Scientist: The target is a PadR family transcriptional regulator from Bacillota, possibly just one domain of it, and the binder is a nanobody.

Target: MNAQFKKGALELCVLSQLALRDQYGYELTENISKEMKLAAGTLYLILKRLRDEEYVETYLVEAGEGPARKYYHLTVKGWAYQEQLKKEWFDFTAAVERLIVSKESK

Starting nanobody: QVQLQESGGGLVQAGGSLRLSCATSTHTLDSYEMAWFRQAPGKEREFVAVLYAISGTTDYANSVKNRFTISRDNAKNTVYLQMNSLKPEDTAVYYCAANLVPRGGGPGPPLINWGQGTQVTVSS

Folding the sequences together gives this model.
């Protein structure tokens, strides 16, 4: 996948994945990696930015014998932002498709 | 799923104040992120205020910052929106929203539950 296309969509993908359920960092990385090749460090930088903007919160869950897991939770503000970005993305992709699918009618 | 019922809307003169209430069906209100949204006729629903469950902090849309205050009363299982210095642009249906944050962790559907809304009309 072209790196420039990924830059435009990755934040929305992270937000939309968290809109499905709270996820810990490895789980989120794994789910996104099913669809696109991205370094885990890139995803953690996005998550840090989203937390700093208060679109995402974190909490720890104690495992019985394993290390505590940091879960990422989409806030209501983050949900509203994700819905707005999703609409803008669909409008953008529709516009791009009109321009790259050549029509001579006008 | 948590049930939400807004009240306290009405007609008010510009510069006036109103306090909206959101009664909730939960006894664990502090497990929810609580928010207010509003929708003016012909416009999309917009964010107004949020009270974060985990951090306990609040945030506001720029258009209402320093005029509106979100708060909660856990004993009454109720969330409030104090609206001061009201403007005609604040005219909208105001919706309470709730998002459960599982403190135990693990997968669960993060569902935004909405109230039915209360009308606020600010006359000039």
């Amino acid at each position: 996948m072209n790196a420039q296309f990924k830059k435009g969509a990755l934040e929305l993908c992270v937000l939309s994945q968290l809109a499905l359920r709270d996820q810990y960092g490895y789980e989120l990385t794994e789910n996104i990696s099913k669809e696109m090749k991205l370094a885990a460090g890139t995803l953690y930088l996005i998550l840090k930015r989203l937390r700093d903007e208060e679109y995402v919160e974190t909490y720890l869950v104690e495992a019985g014998e394993g290390p505590a897991r940091k879960y990422y939770h989409l806030t209501v503000k983050g949900w509203a932002y994700q819905e707005q970005l999703k609409k803008e993305w669909f409008d953008f992709t529709a516009a791009v498709e009109r321009l790259i699918v050549s029509k001579e009618s006008k | 799923q948590v049930q939400l019922q807004e009240s306290g809307g009405g007609l008010v003169q510009a510069g006036g104040s109103l306090r909206l209430s959101c009664a909730t069906s939960t006894h664990t209100l502090d497990s929810y992120e609580m928010a207010w949204f509003r929708q003016a006729p012909g416009k999309e629903r917009e964010f107004v205020a949020v009270l974060y469950a985990i951090s306990g902090t609040t945030d506001y849309a720029n258009s209402v910052k320093n005029r509106f205050t979100i708060s909660r009363d856990n004993a009454k299982n109720t969330v409030y929106l104090q609206m001061n210095s009201l403007k005609p642009e604040d005219t909208a249906v105001y919706y309470c929203a709730a998002n459960l944050v599982p403190r135990g962790g693990g997968p669960g559907p993060p569902l935004i539950n909405w109230g039915q809304g209360t009308q606020v009309t600010v006359s000039s």

Where does it sit?

Colleague: Across the target's helical residues A19, L20, V76, K77, W79 and A80, strand residues E57, Y59 and H73, and loop residues E54 and T75. Numbering is sequential along each chain, not by an antibody scheme. All structures and binding effects here are predictions and may be mistaken.

Scientist: In the nanobody's CDR3, V101 rests against target H73. What does V101I do?

Colleague: It is predicted to be neutral. Isoleucine keeps that contact, so the extra carbon seems to fit without helping. The starting design remains the parent sequence.

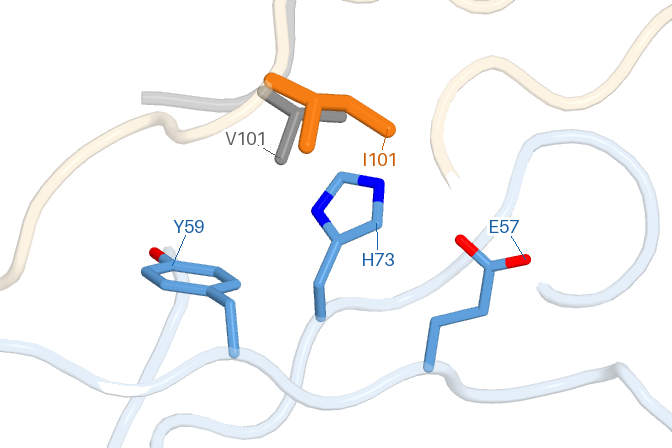
V101I near target E57, Y59 and H73, with the old side chain gray, the new one orange and target residues blue. Throughout, dashed lines are the polar contacts of just the one model drawn; the text counts only contacts that most of the models share.

Scientist: V50 in CDR2 only grazes target V76. What about V50F?

Colleague: Computed binding goes down, and the design has no reliable pose. There may be too little room for a ring. Valine stays.

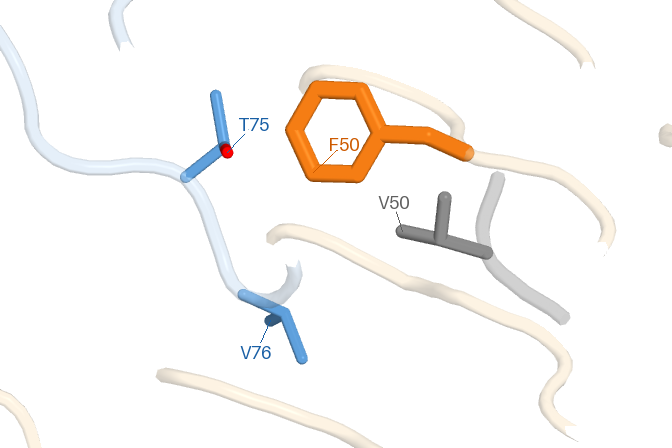
V50F near target T75 and V76.

Scientist: Y52 in CDR2 lies against target E54, E57 and T75, hydrogen-bonding to the E54 backbone. And Y52L?

Colleague: Predicted affinity rises sharply. Leucine loses that bond but keeps the same neighbors, while nanobody F47 reaches target K77 and the nanobody's S55 backbone bonds to target E57. A smaller nonpolar side chain probably lets CDR2 settle better. This becomes the parent sequence.

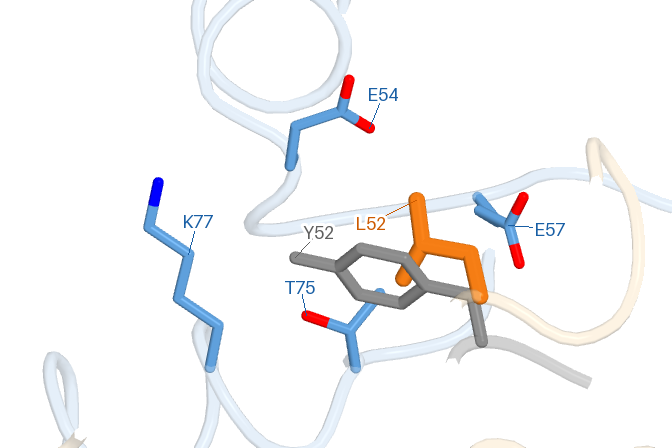
Y52L among target E54, E57, T75 and K77.

Scientist: E33 in CDR1 touches target T75 and V76 and hydrogen-bonds to the V76 backbone. How does E33H fare?

Colleague: It is predicted to be strongly deleterious, with no dependable pose. Histidine probably cannot reproduce the way glutamate meets that backbone, so E33 stays.

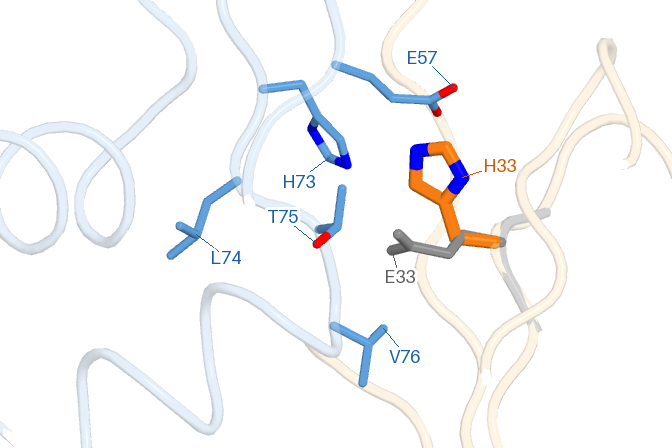
E33H, overlaid on the parent's pose, with target E57, H73, L74, T75 and V76.

Scientist: In CDR2, I54 contacts target E57 and Y59, and its backbone bonds to E57. What happens with I54Y?

Colleague: Computed binding goes down steeply, and the placement becomes uncertain. Tyrosine may be too bulky beside the target's strand. Isoleucine is retained.

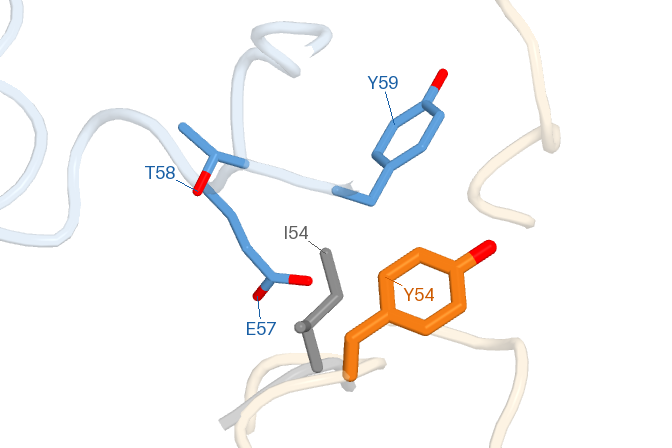
I54Y beside target E57, T58 and Y59.

Scientist: P102 in CDR3 leans on target Y59. What about P102D?

Colleague: That swap is predicted to be beneficial and is carried forward. Aspartate hardly reaches Y59, and nanobody R103 takes up the contact. Nanobody V101 also leaves Y59, and N99 loses a hydrogen bond to target H73. These contacts don't explain the gain, though removing proline may let the loop rearrange.

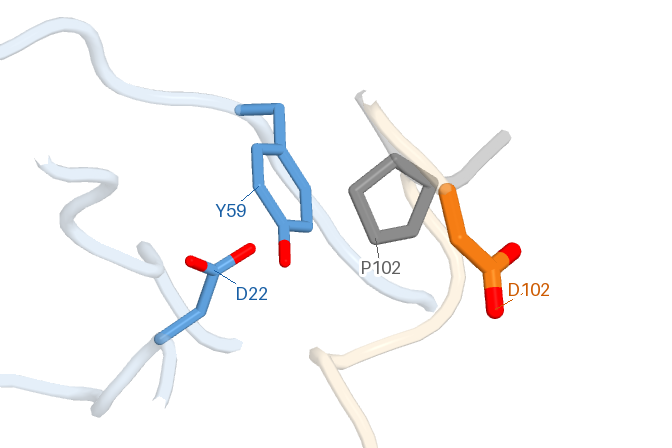
P102D with target D22 and Y59.

Scientist: Further along CDR3, P110 touches target A19. And P110I?

Colleague: Predicted affinity rises, giving a new parent sequence. Isoleucine contacts target A19 and W79 and makes a backbone-to-backbone hydrogen bond with A19. Unlike proline, it has a backbone NH to donate, and its greasy side chain suits tryptophan. Both may contribute.

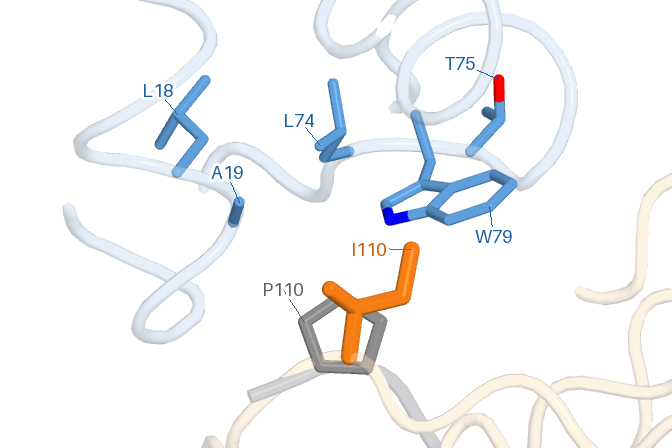
P110I near target L18, A19, L74, T75 and W79.

Scientist: N99 in CDR3 sits against target V76. What does N99Q do?

Colleague: Computed binding is about level, so asparagine stays. Glutamine hydrogen-bonds to target H73 and the L74 backbone, but nanobody E33 loses its hold on H73. One interaction seems to be traded for another.

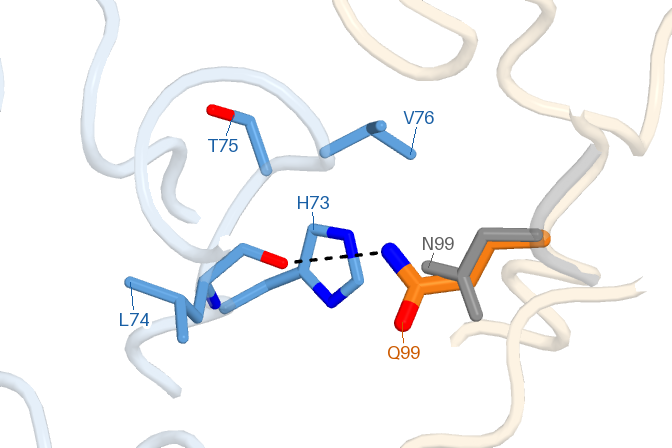
N99Q with target H73, L74, T75 and V76.

Scientist: In this parent sequence, nanobody E33 bonds to target H73 and the V76 backbone and touches T75, though it is close to the similarly charged E57. What about E33L?

Colleague: Predicted affinity falls sharply, and no convincing pose emerges. Leucine removes the charge repulsion but cannot make side-chain hydrogen bonds, which apparently matter more. Glutamate stays.

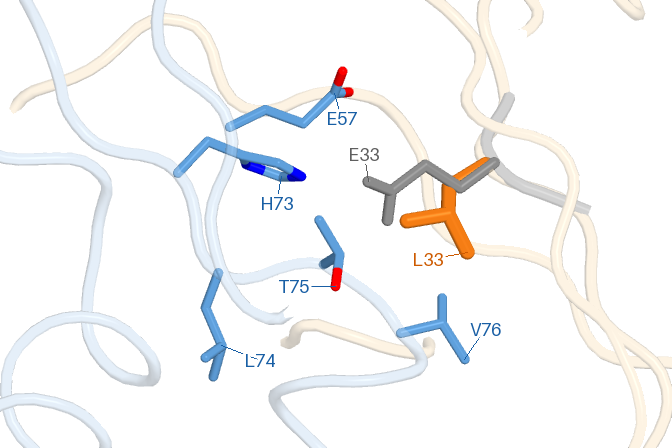
E33L, overlaid on the parent's pose, with target E57, H73, L74, T75 and V76.

Scientist: Back at nanobody N99, against target V76, how does N99L fare?

Colleague: It is predicted to be deleterious and is dropped. Leucine still touches V76, but nanobody E33 no longer rests against target H73. Since asparagine and glutamine both do better, an amide may suit this partly polar spot.

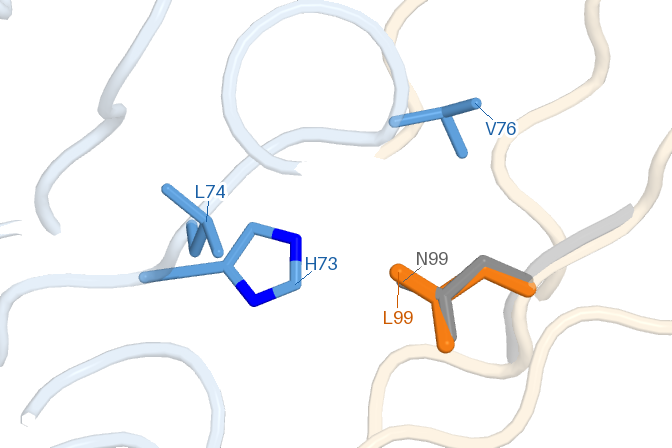
N99L near target H73, L74 and V76.

Scientist: Nanobody V101 still contacts target H73. And V101T?

Colleague: Computed binding goes down a long way. Threonine keeps no lasting target contact, and nanobody E33 also loses H73. It is shaped like valine but carries a hydroxyl, so with isoleucine tolerated, nonpolar character seems to be what counts. Valine remains.

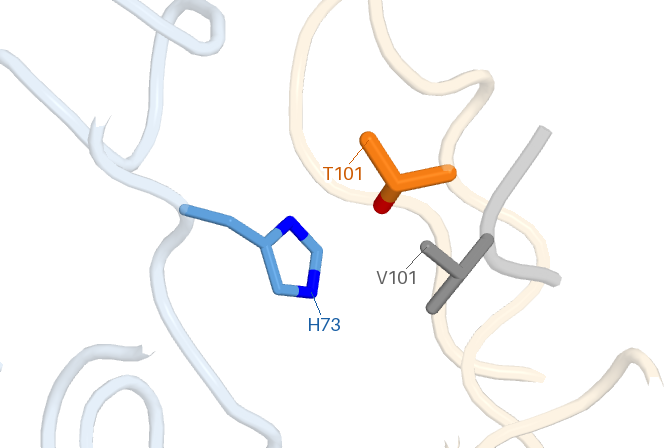
V101T beside target H73, with the earlier binder overlaid on the new pose.

Scientist: Nanobody I110 touches target A19 and W79, with that backbone bond to A19. What does I110S do?

Colleague: Predicted affinity falls steeply, so isoleucine stays. Serine only brushes target A19 and L20, and both the bond and the W79 contact disappear. Serine has a backbone NH too, so the hydrophobic side chain is probably what holds the loop in place.

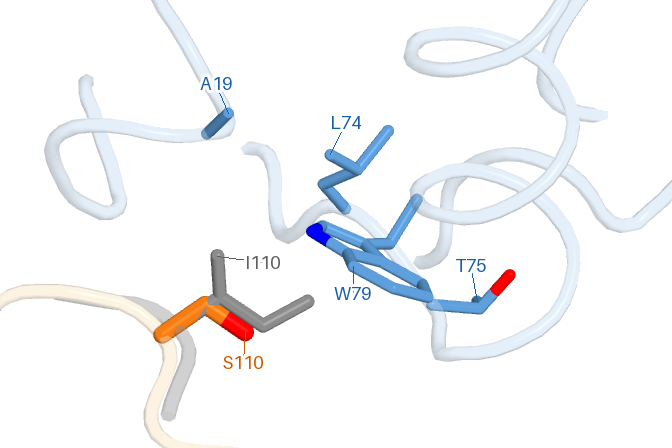
I110S with target A19, L74, T75 and W79.

Scientist: I112 in CDR3 meets target V76 and W79. What about I112V?

Colleague: The swap is predicted to be neutral and isn't adopted. Valine gives up V76 but keeps W79, which may be the more useful contact.

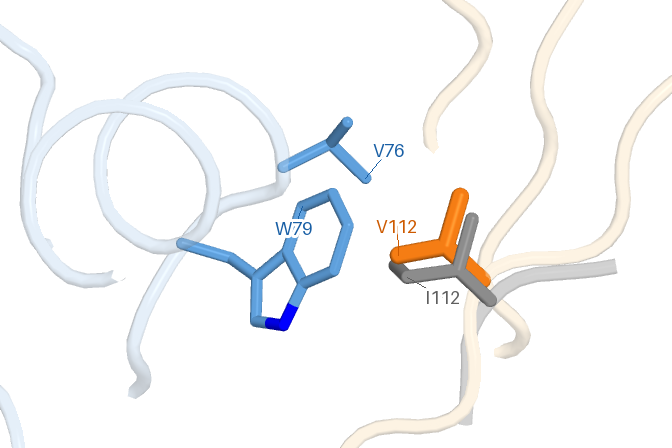
I112V next to target V76 and W79.

Scientist: G108 in CDR3 skims target L20 and R21. And G108R?

Colleague: Predicted affinity hardly moves, and glycine stays. Arginine only grazes those residues and target D22, with no salt bridge. This position probably lies too far out to matter much.

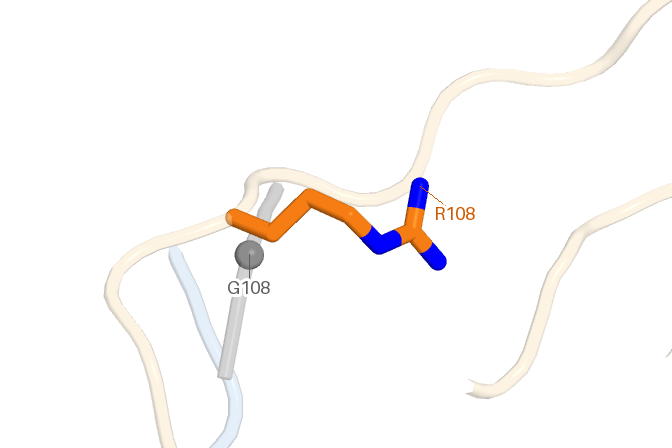
G108R, with no target residue close enough to be drawn.

Scientist: D59 in CDR2 touches target E54 and forms a salt bridge with target K77. What happens with D59P?

Colleague: Computed binding goes up, and this becomes the parent sequence. Proline touches both residues without the salt bridge, while nanobody T57 gains a hydrogen bond to target E54. Removing a negative charge beside that glutamate may outweigh the lost bridge, and proline may also stiffen the backbone.

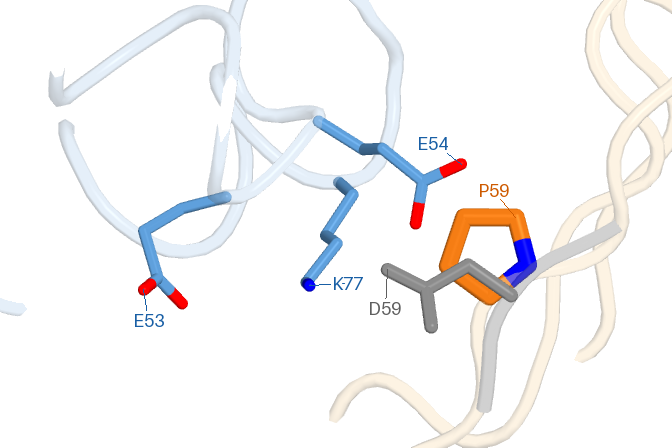
D59P near target E53, E54 and K77.

Scientist: Nanobody E33 still bonds to target H73 and the V76 backbone. How does E33A fare?

Colleague: It is predicted to be highly deleterious and is set aside. Alanine scarcely reaches V76, both bonds vanish, and nanobody L52 loses target E54. Since a small residue also does poorly, crowding alone is unlikely to explain this position's sensitivity.

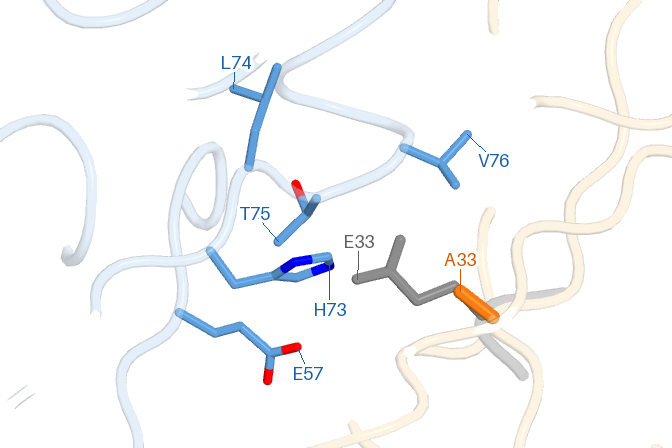
E33A with target E57, H73, L74, T75 and V76.

Scientist: And E33S, replacing that same hydrogen-bonding glutamate?

Colleague: Predicted affinity falls, though less than with alanine. Serine likewise just brushes target V76, and nanobody L52 again loses target E54. The hydroxyl is probably too short to replace glutamate's bonds, and the contacts don't explain the milder loss. E33 stays.

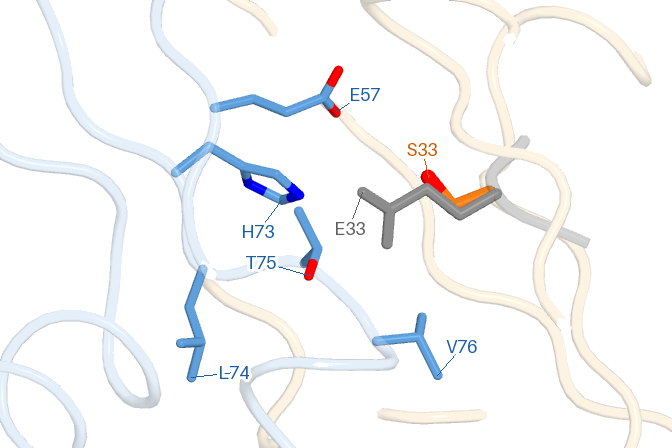
E33S with target E57, H73, L74, T75 and V76.

Scientist: T57 in CDR2 hydrogen-bonds to target E54. What does T57S do?

Colleague: Computed binding is essentially unchanged. Serine keeps the bond, suggesting that threonine's methyl group adds little. The parent sequence stands.

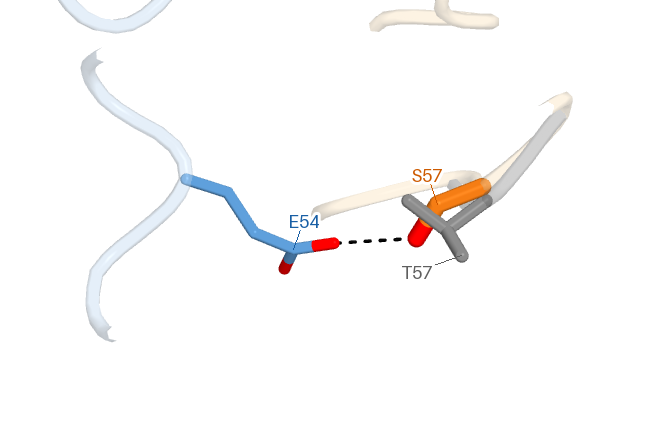
T57S beside target E54.

Scientist: Nanobody L52 lies against target E54, E57 and T75. What about L52E?

Colleague: It is predicted to be strongly deleterious, so leucine stays. Glutamate still touches E57 and T75 but puts a negative charge next to E57, and nanobody E33 loses its bond to the target's V76 backbone. Repulsion probably unsettles the whole patch.

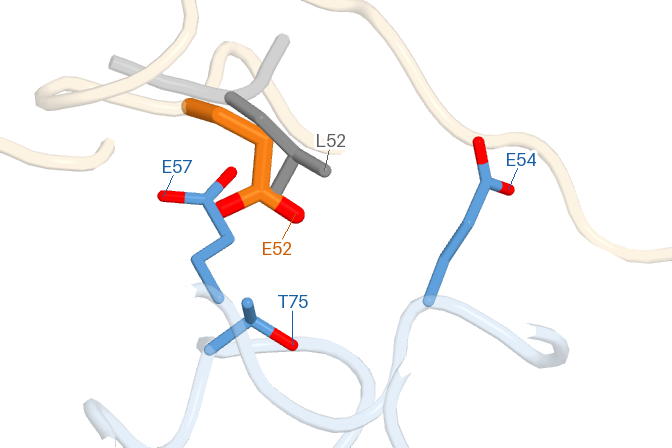
L52E among target E54, E57 and T75.

Scientist: Which design comes out best overall?

Colleague: The one carrying Y52L, P102D, P110I and D59P. Its predicted affinity is far above the start's, and its interface is modelled with confidence.

Final nanobody: QVQLQESGGGLVQAGGSLRLSCATSTHTLDSYEMAWFRQAPGKEREFVAVLLAISGTTPYANSVKNRFTISRDNAKNTVYLQMNSLKPEDTAVYYCAANLVDRGGGPGPILINWGQGTQVTVSS

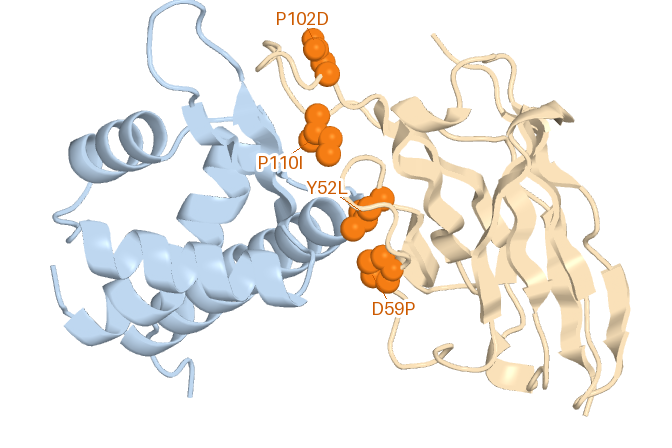
The whole final complex, with the target pale blue, the binder pale orange and side chains that differ from the start as orange spheres.

Scientist: So what does this target want from a binder?

Colleague: The predictions favor glutamate at nanobody position 33, reaching target H73 and the V76 backbone, supported by valine or isoleucine at 101 and an amide at 99. They favor hydrophobic cover for target W79, with isoleucine at 110 and isoleucine or valine at 112, alongside framework F37 and W114.

Facing the target's acidic E54 and E57, they favor leucine at 52, isoleucine at 54, proline at 59 and threonine or serine at 57. Aspartate is preferred to proline at 102, for unclear reasons.

They argue against replacing E33, putting aromatic bulk at 50, 52 or 54, placing acids at 52 or 59, and using small polar residues at 101 or 110.